Designing a nanobody against a bacterial anti-sigma factor antagonist

How does a binder cover a greasy patch without stranding the polar groups around it? This site on a bacterial anti-sigma factor antagonist has helices that expose leucine, valine, methionine and phenylalanine, bordered by serines, a tyrosine, a lysine and open backbone. Burying hydrocarbon is generally favorable, but polar groups that lose their water need new partners.

Target sequence: MSNFSVHSRAAHSAHDVAVHVLDLEGELDAHTASDLEAAFEQCRAEDHHHIIVNGADLDYISSAGLGVFMAYVEDVREAGGDIKIANLKPKVYNVFDLLGFPMLFDIEDTEEEALARFEENAEDAPEPSDAPGENRIA

Starting nanobody: QWQLVESGGGLVQAGGSLRLSCTASGFTFGIAIMGWYRQTAGNEREWVAFILDGGITNYADSVKGRFTISRDNAKNTVYLQMNSLKPEDTAVYYCAAVPDDGDQETHWGQGTPVTVSS

Every structure and binding verdict here comes from computation rather than experiment. Residues are numbered sequentially along each chain, not by an antibody scheme. Each mutant is compared with the parent sequence, the best design up to that point.

1. D103T, Q104N and T106A in CDR3: good idea or bad idea for binding? Prediction: Good idea; modelled affinity rises. Binder Asn104 keeps glutamine's contacts with target Tyr60 and Val95 and its hydrogen bond to the Ile61 backbone, and adds packing against Lys91. Binder position 103 gives up a backbone hydrogen bond to target Lys91, and position 106 mostly withdraws from target Leu98. The shorter amide may fit better, though its effect is not isolated. All three replacements are carried forward.

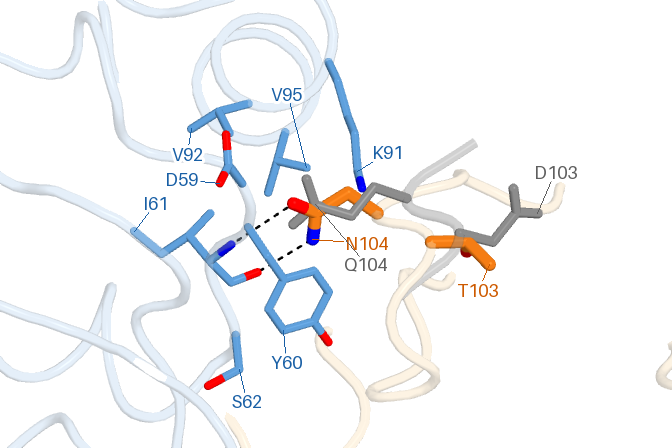
Q104N and D103T near target Tyr60, Ile61, Lys91 and Val95, with old side chains gray, new ones orange and target residues blue. In every panel, a dashed line is a polar contact in that particular model; the text counts only contacts that most of the models share.

2. Would the F50H, N58L, N104H mutant bind more weakly than the parent sequence, or more strongly? Prediction: Much more weakly, most likely. In the parent, binder Phe50 lies against target Met70, Leu99 and Phe101, and binder Asn58 against target Leu104. The mutant cannot be placed reliably, so its contacts are unknown. Polar histidine may be a poor substitute for phenylalanine on that oily surface.

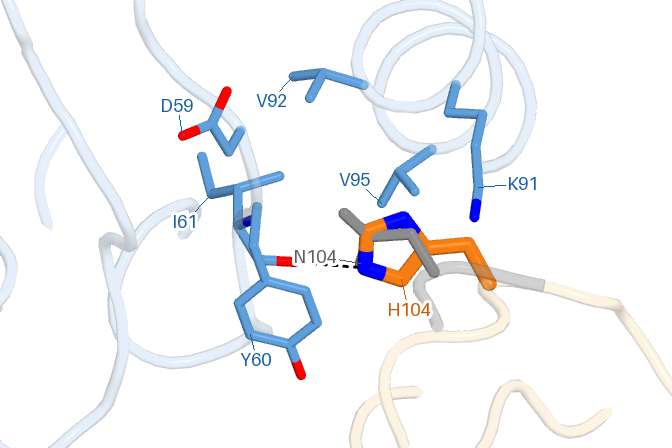
N104H beside target Tyr60, Ile61, Lys91 and Val95.

3. Is the I33Y, N104L mutant an improvement over the parent sequence? Prediction: No, it is a step backward. Binder Tyr33 in CDR1 reaches more of the target than isoleucine does, hydrogen bonding to the backbone of Ile61, Ser62 and Ser63. However, the binder's new Leu104 has no amide to bond with target Ile61, and binder Asp53 loses its side-chain bond to target Ser63. Those losses may outweigh the gains.

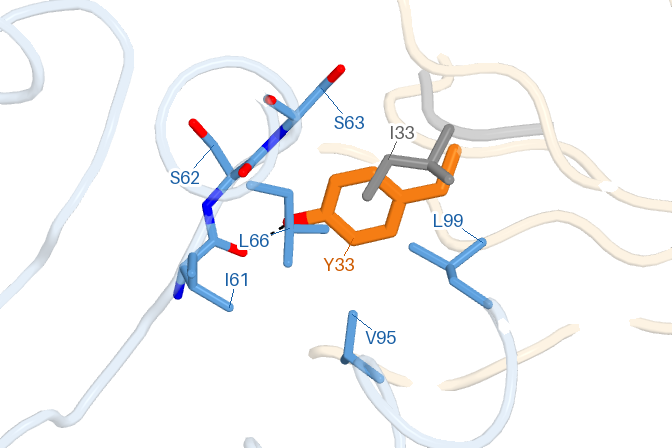
I33Y among target Ile61, Ser62, Ser63, Leu66, Val95 and Leu99.

4. Does the I33L, L52S, D53S mutant still hold onto the target as well as before? Prediction: No, it is expected to hold on far less well. Binder Ile33 rests against target Ser63, Leu66 and Leu99, whereas leucine only grazes the surface. The CDR2 serines make no lasting contact, giving up the packing on target Leu66 and the hydrogen bonds to Ser63. They may simply be too short to reach.

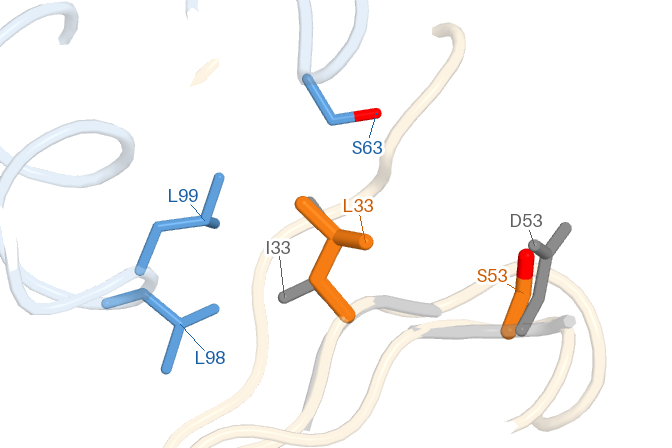
I33L and D53S near target Ser63, Leu98 and Leu99, with the old binder laid onto the new pose.

5. Do V98M and N104D enhance binding to the target? Prediction: No, they sharply reduce computed binding. No dependable bound arrangement emerges. Aspartate matches asparagine in size but lacks its hydrogen-bond donor, so it may fail to pair with the backbone of target Ile61. Methionine, replacing a valine that only brushes target Val95 and Leu98, could also contribute.

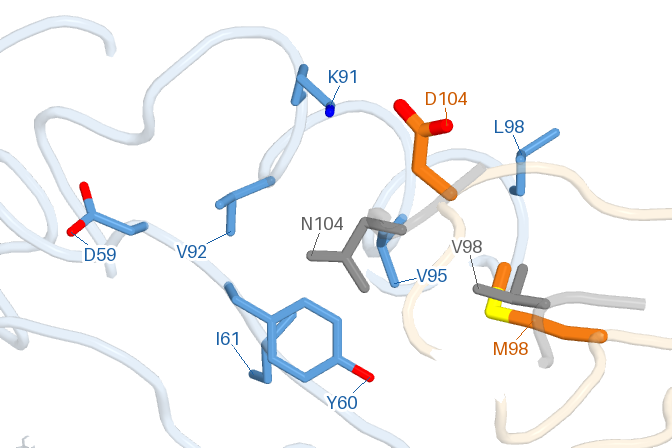
N104D and V98M near target Tyr60, Ile61, Lys91, Val95 and Leu98.

6. L52N, N58D and N104Y: good idea or bad idea? Prediction: Bad idea; modelled binding drops steeply. The complex is too uncertain to read contacts from. The replacements put an amide where leucine meets target Leu66, a charge near target Leu104, and a bulky ring where asparagine bonds to target Ile61. Any of these could be a mismatch.

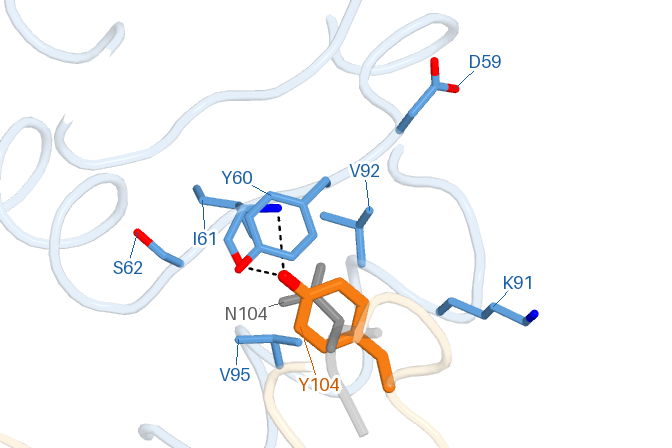
N104Y alongside target Tyr60, Ile61, Lys91 and Val95.

7. Would the F50W, D100S, D101W mutant be a weaker binder than the parent sequence, or a stronger one? Prediction: Far weaker, most likely. It finds no convincing position on the target, so explanations are tentative. Tryptophan may fit target Met70, Leu99 and Phe101 less neatly than binder Phe50 does, and serine may not preserve the hydrogen bond from binder Asp100 to target Tyr60.

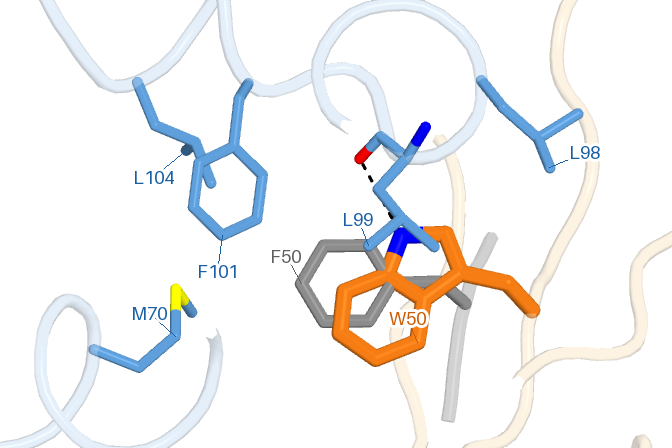
F50W facing target Met70, Leu99 and Phe101.

8. Is the G54S, V98I mutant an improvement for binding? Prediction: Yes, an improvement. Binder position 54 has no regular target partner before or after. Binder Ile98 skims target Val95 and Leu98, as valine does, and now also Leu99. Extra hydrocarbon beside this helix may help, but such faint contacts do not fully explain the gain. Both replacements join the parent sequence.

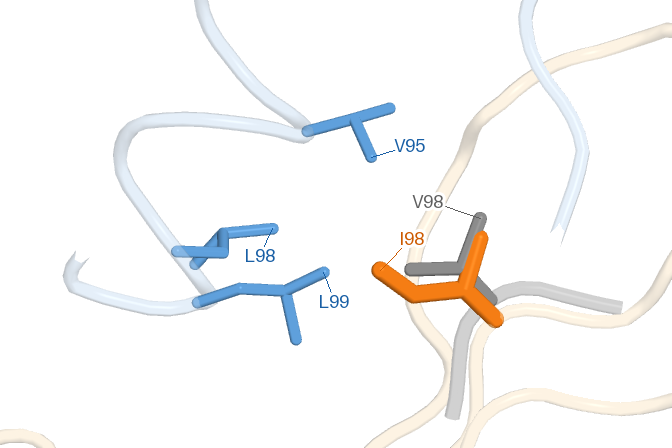
V98I next to target Val95, Leu98 and Leu99.

9. With T103D and N104Q, does the nanobody hold on as well as before? Prediction: No, its modelled hold is weaker. Both replacements restore starting residues. Binder Gln104 still bonds to the backbone of target Ile61 but no longer presses on Lys91, and binder Asp103 has no consistent contact. Binder Gly102 also loses its backbone bond to target Lys91, suggesting that the threonine and asparagine pair seats this loop better.

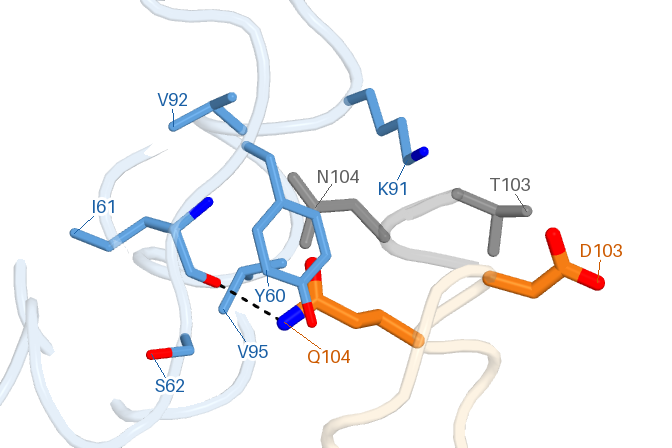
N104Q and T103D near target Tyr60, Ile61, Lys91 and Val95.

10. Does the I56L, D100G mutant enhance binding? Prediction: No, it greatly reduces expected binding. Binder Leu56 meets target Met70, as isoleucine does, but glycine cannot keep the side-chain bond from binder Asp100 to target Tyr60. CDR2 also loses contacts with target Leu66 and Ser63. A more flexible CDR3 or the altered branching at position 56 may unsettle the fit.

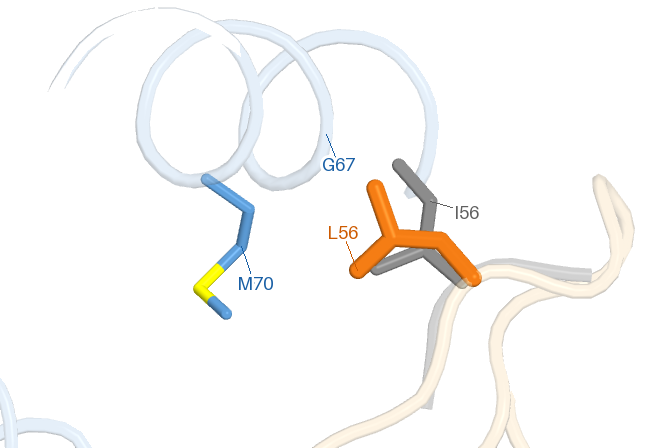
I56L beside target Gly67 and Met70.

11. I33E, F50W and L52I: good idea or bad idea for binding? Prediction: Bad idea; computed affinity falls a long way. Binder Glu33 gains a hydrogen bond to the backbone of target Ser63, but brings a charge close to Leu66 and Leu99, where shedding water is probably costly. Binder Trp50 loses phenylalanine's contact with target Met70, and binder position 52 shifts from target Leu66 to Ser63.

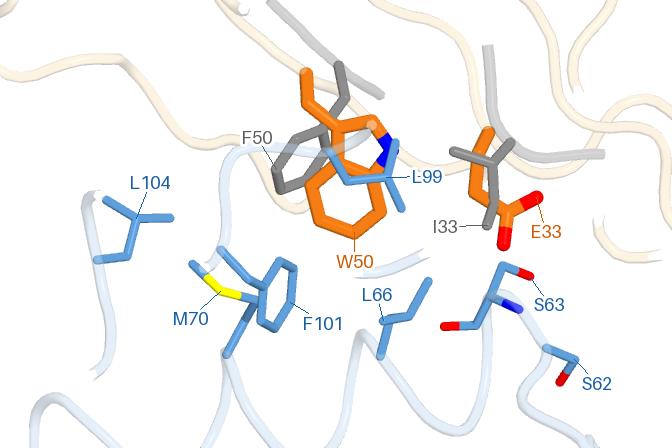
I33E and F50W among target Ser63, Leu66, Met70, Leu99 and Phe101.

12. Would F50D with N104S make binding weaker or stronger? Prediction: Much weaker, most likely. Binder Asp50 retains target Leu99 but loses Met70 and Phe101. Binder Ser104 retains target Lys91 but loses Tyr60, Val95 and the bond to Ile61. Both smaller side chains cover less surface, and a carboxylate probably suits the hydrophobic patch poorly.

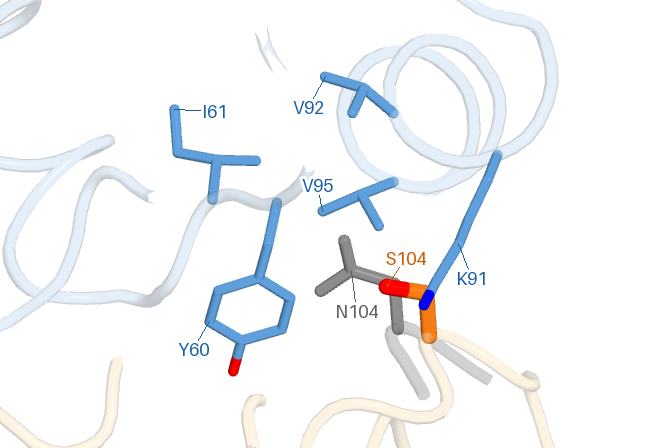
N104S near target Tyr60, Ile61, Lys91 and Val95.

13. Does the I33F, P99V, D100Q mutant improve on the parent sequence? Prediction: No, it is a large step backward. Binder Phe33 adds contact with target Val95, while binder Gln100 hydrogen bonds to target Ser63 instead of Tyr60. Binder Asp53 loses part of its hold on that serine. The larger side chains may displace CDR2, and removing proline may loosen CDR3.

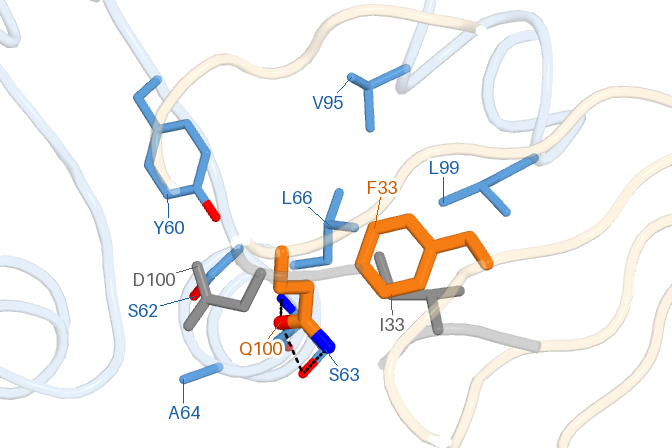
I33F and D100Q among target Tyr60, Ser63, Leu66, Val95 and Leu99.

14. Does the I31L, I98F mutant still hold onto the target as well as before? Prediction: Yes, and it is expected to hold on even better. Where binder Ile98 only skims target Val95, Leu98 and Leu99, Phe98 settles against them. Binder position 31 stays in marginal contact with target Ser63. The ring is thus the likelier cause, though it is not tested alone. Both replacements are kept.

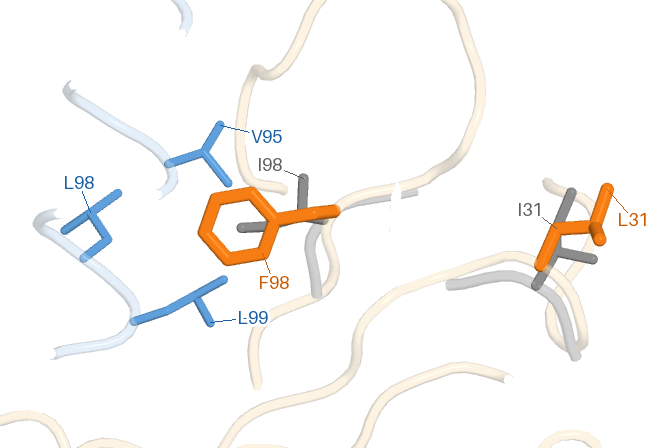
I98F and I31L, shown with target Val95, Leu98 and Leu99.

15. Do D53Q and D100N enhance binding? Prediction: No, they reduce modelled binding. Binder Asn100 keeps the hydrogen bond to target Tyr60, although neighboring binder Asp101 loses its backbone bond there. Binder Gln53 still bonds to target Ser63 through its backbone, but no longer through its side chain. A short carboxylate may be the better partner for that hydroxyl.

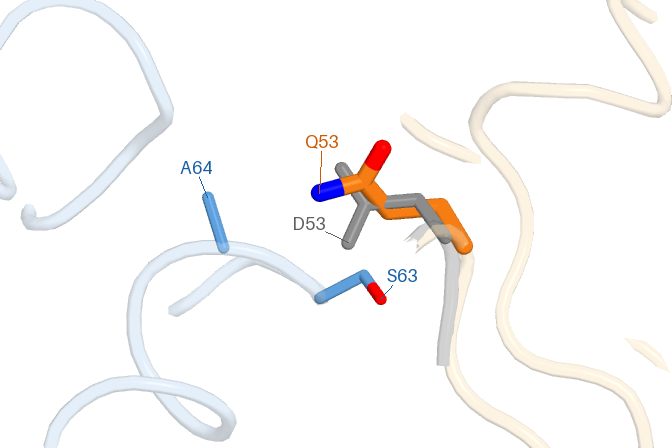
D53Q beside target Ser63 and Ala64.

16. N58G with T103D: good idea or bad idea? Prediction: Bad idea; computed binding drops. Binder Asp103 forms a salt bridge with target Lys91, which threonine hardly reaches, but binder Gly102 loses its backbone bond to that lysine. Binder Gly58 gives up asparagine's packing against target Leu104. Salt bridges compete with water, and this one may be worth too little to offset the losses.

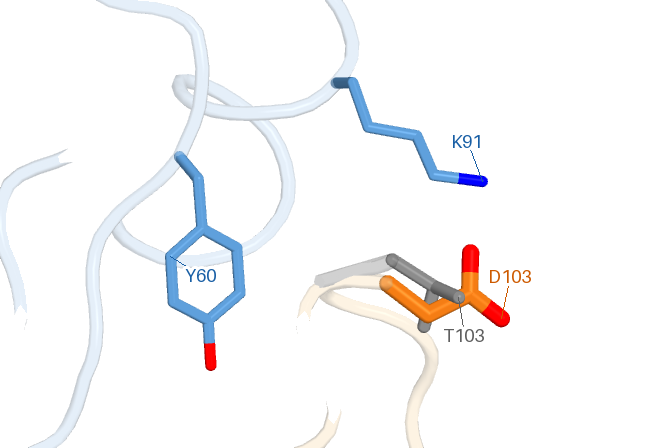
T103D near target Tyr60 and Lys91.

17. Would the F98V, T103D, A106T mutant bind more weakly than the parent sequence, or more strongly? Prediction: Far more weakly, most likely. Binder Asp103 again pairs with target Lys91, and binder Thr106 regains target Leu98. Binder Val98, however, keeps only target Val95 among the ring's partners, and CDR2 loses contacts with target Ser63 and Met70. This fits the idea that a large hydrophobic side chain at binder position 98 matters more than the added contacts.

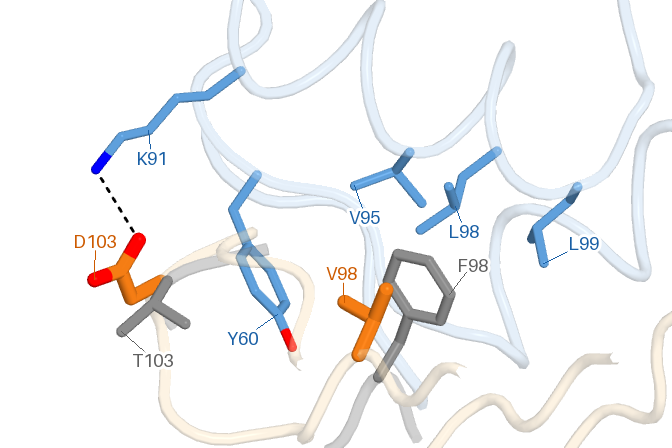
F98V and T103D near target Tyr60, Lys91, Val95, Leu98 and Leu99.

The best design overall is mutant 14, which is predicted to bind far better than the starting nanobody, with a confidently modelled interface. It carries I31L, G54S, V98F, D103T, Q104N and T106A.

Final sequence: QWQLVESGGGLVQAGGSLRLSCTASGFTFGLAIMGWYRQTAGNEREWVAFILDSGITNYADSVKGRFTISRDNAKNTVYLQMNSLKPEDTAVYYCAAFPDDGTNEAHWGQGTPVTVSS

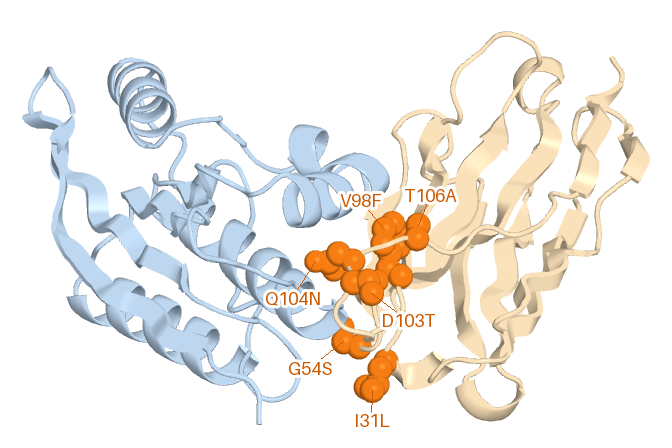
The whole final complex, with the target pale blue, the binder pale orange and side chains that differ from the start as orange spheres.

What does this target want from a binder? The predictions favor a well-covered hydrophobic center with short polar side chains at its edge, although every mutant combines replacements, so single-position preferences are inferences. In the center, they favor binder Phe98 against target Val95, Leu98 and Leu99, and binder Phe50 against target Met70, Leu99 and Phe101. The binder's aliphatic Ile33, Leu52 and Ile56, its framework aromatics Tyr37 and Trp47, and its Asn58 complete the cover.

At the edge, they favor binder Asp53 bonding to target Ser63, binder Asp100 bonding to target Tyr60, and the compact amide of binder Asn104 meeting the backbone of target Ile61. The CDR3 backbone adds hydrogen bonds to target Tyr60 and Lys91.

They disfavor designs with charge or extra bulk at binder positions 33 and 50, polar residues at 52, a small side chain at 98, or substitutes for Asp53, Asp100 and Asn104. A new salt bridge or hydrogen bond is not expected to help much if it costs the packing and polar contacts already in place.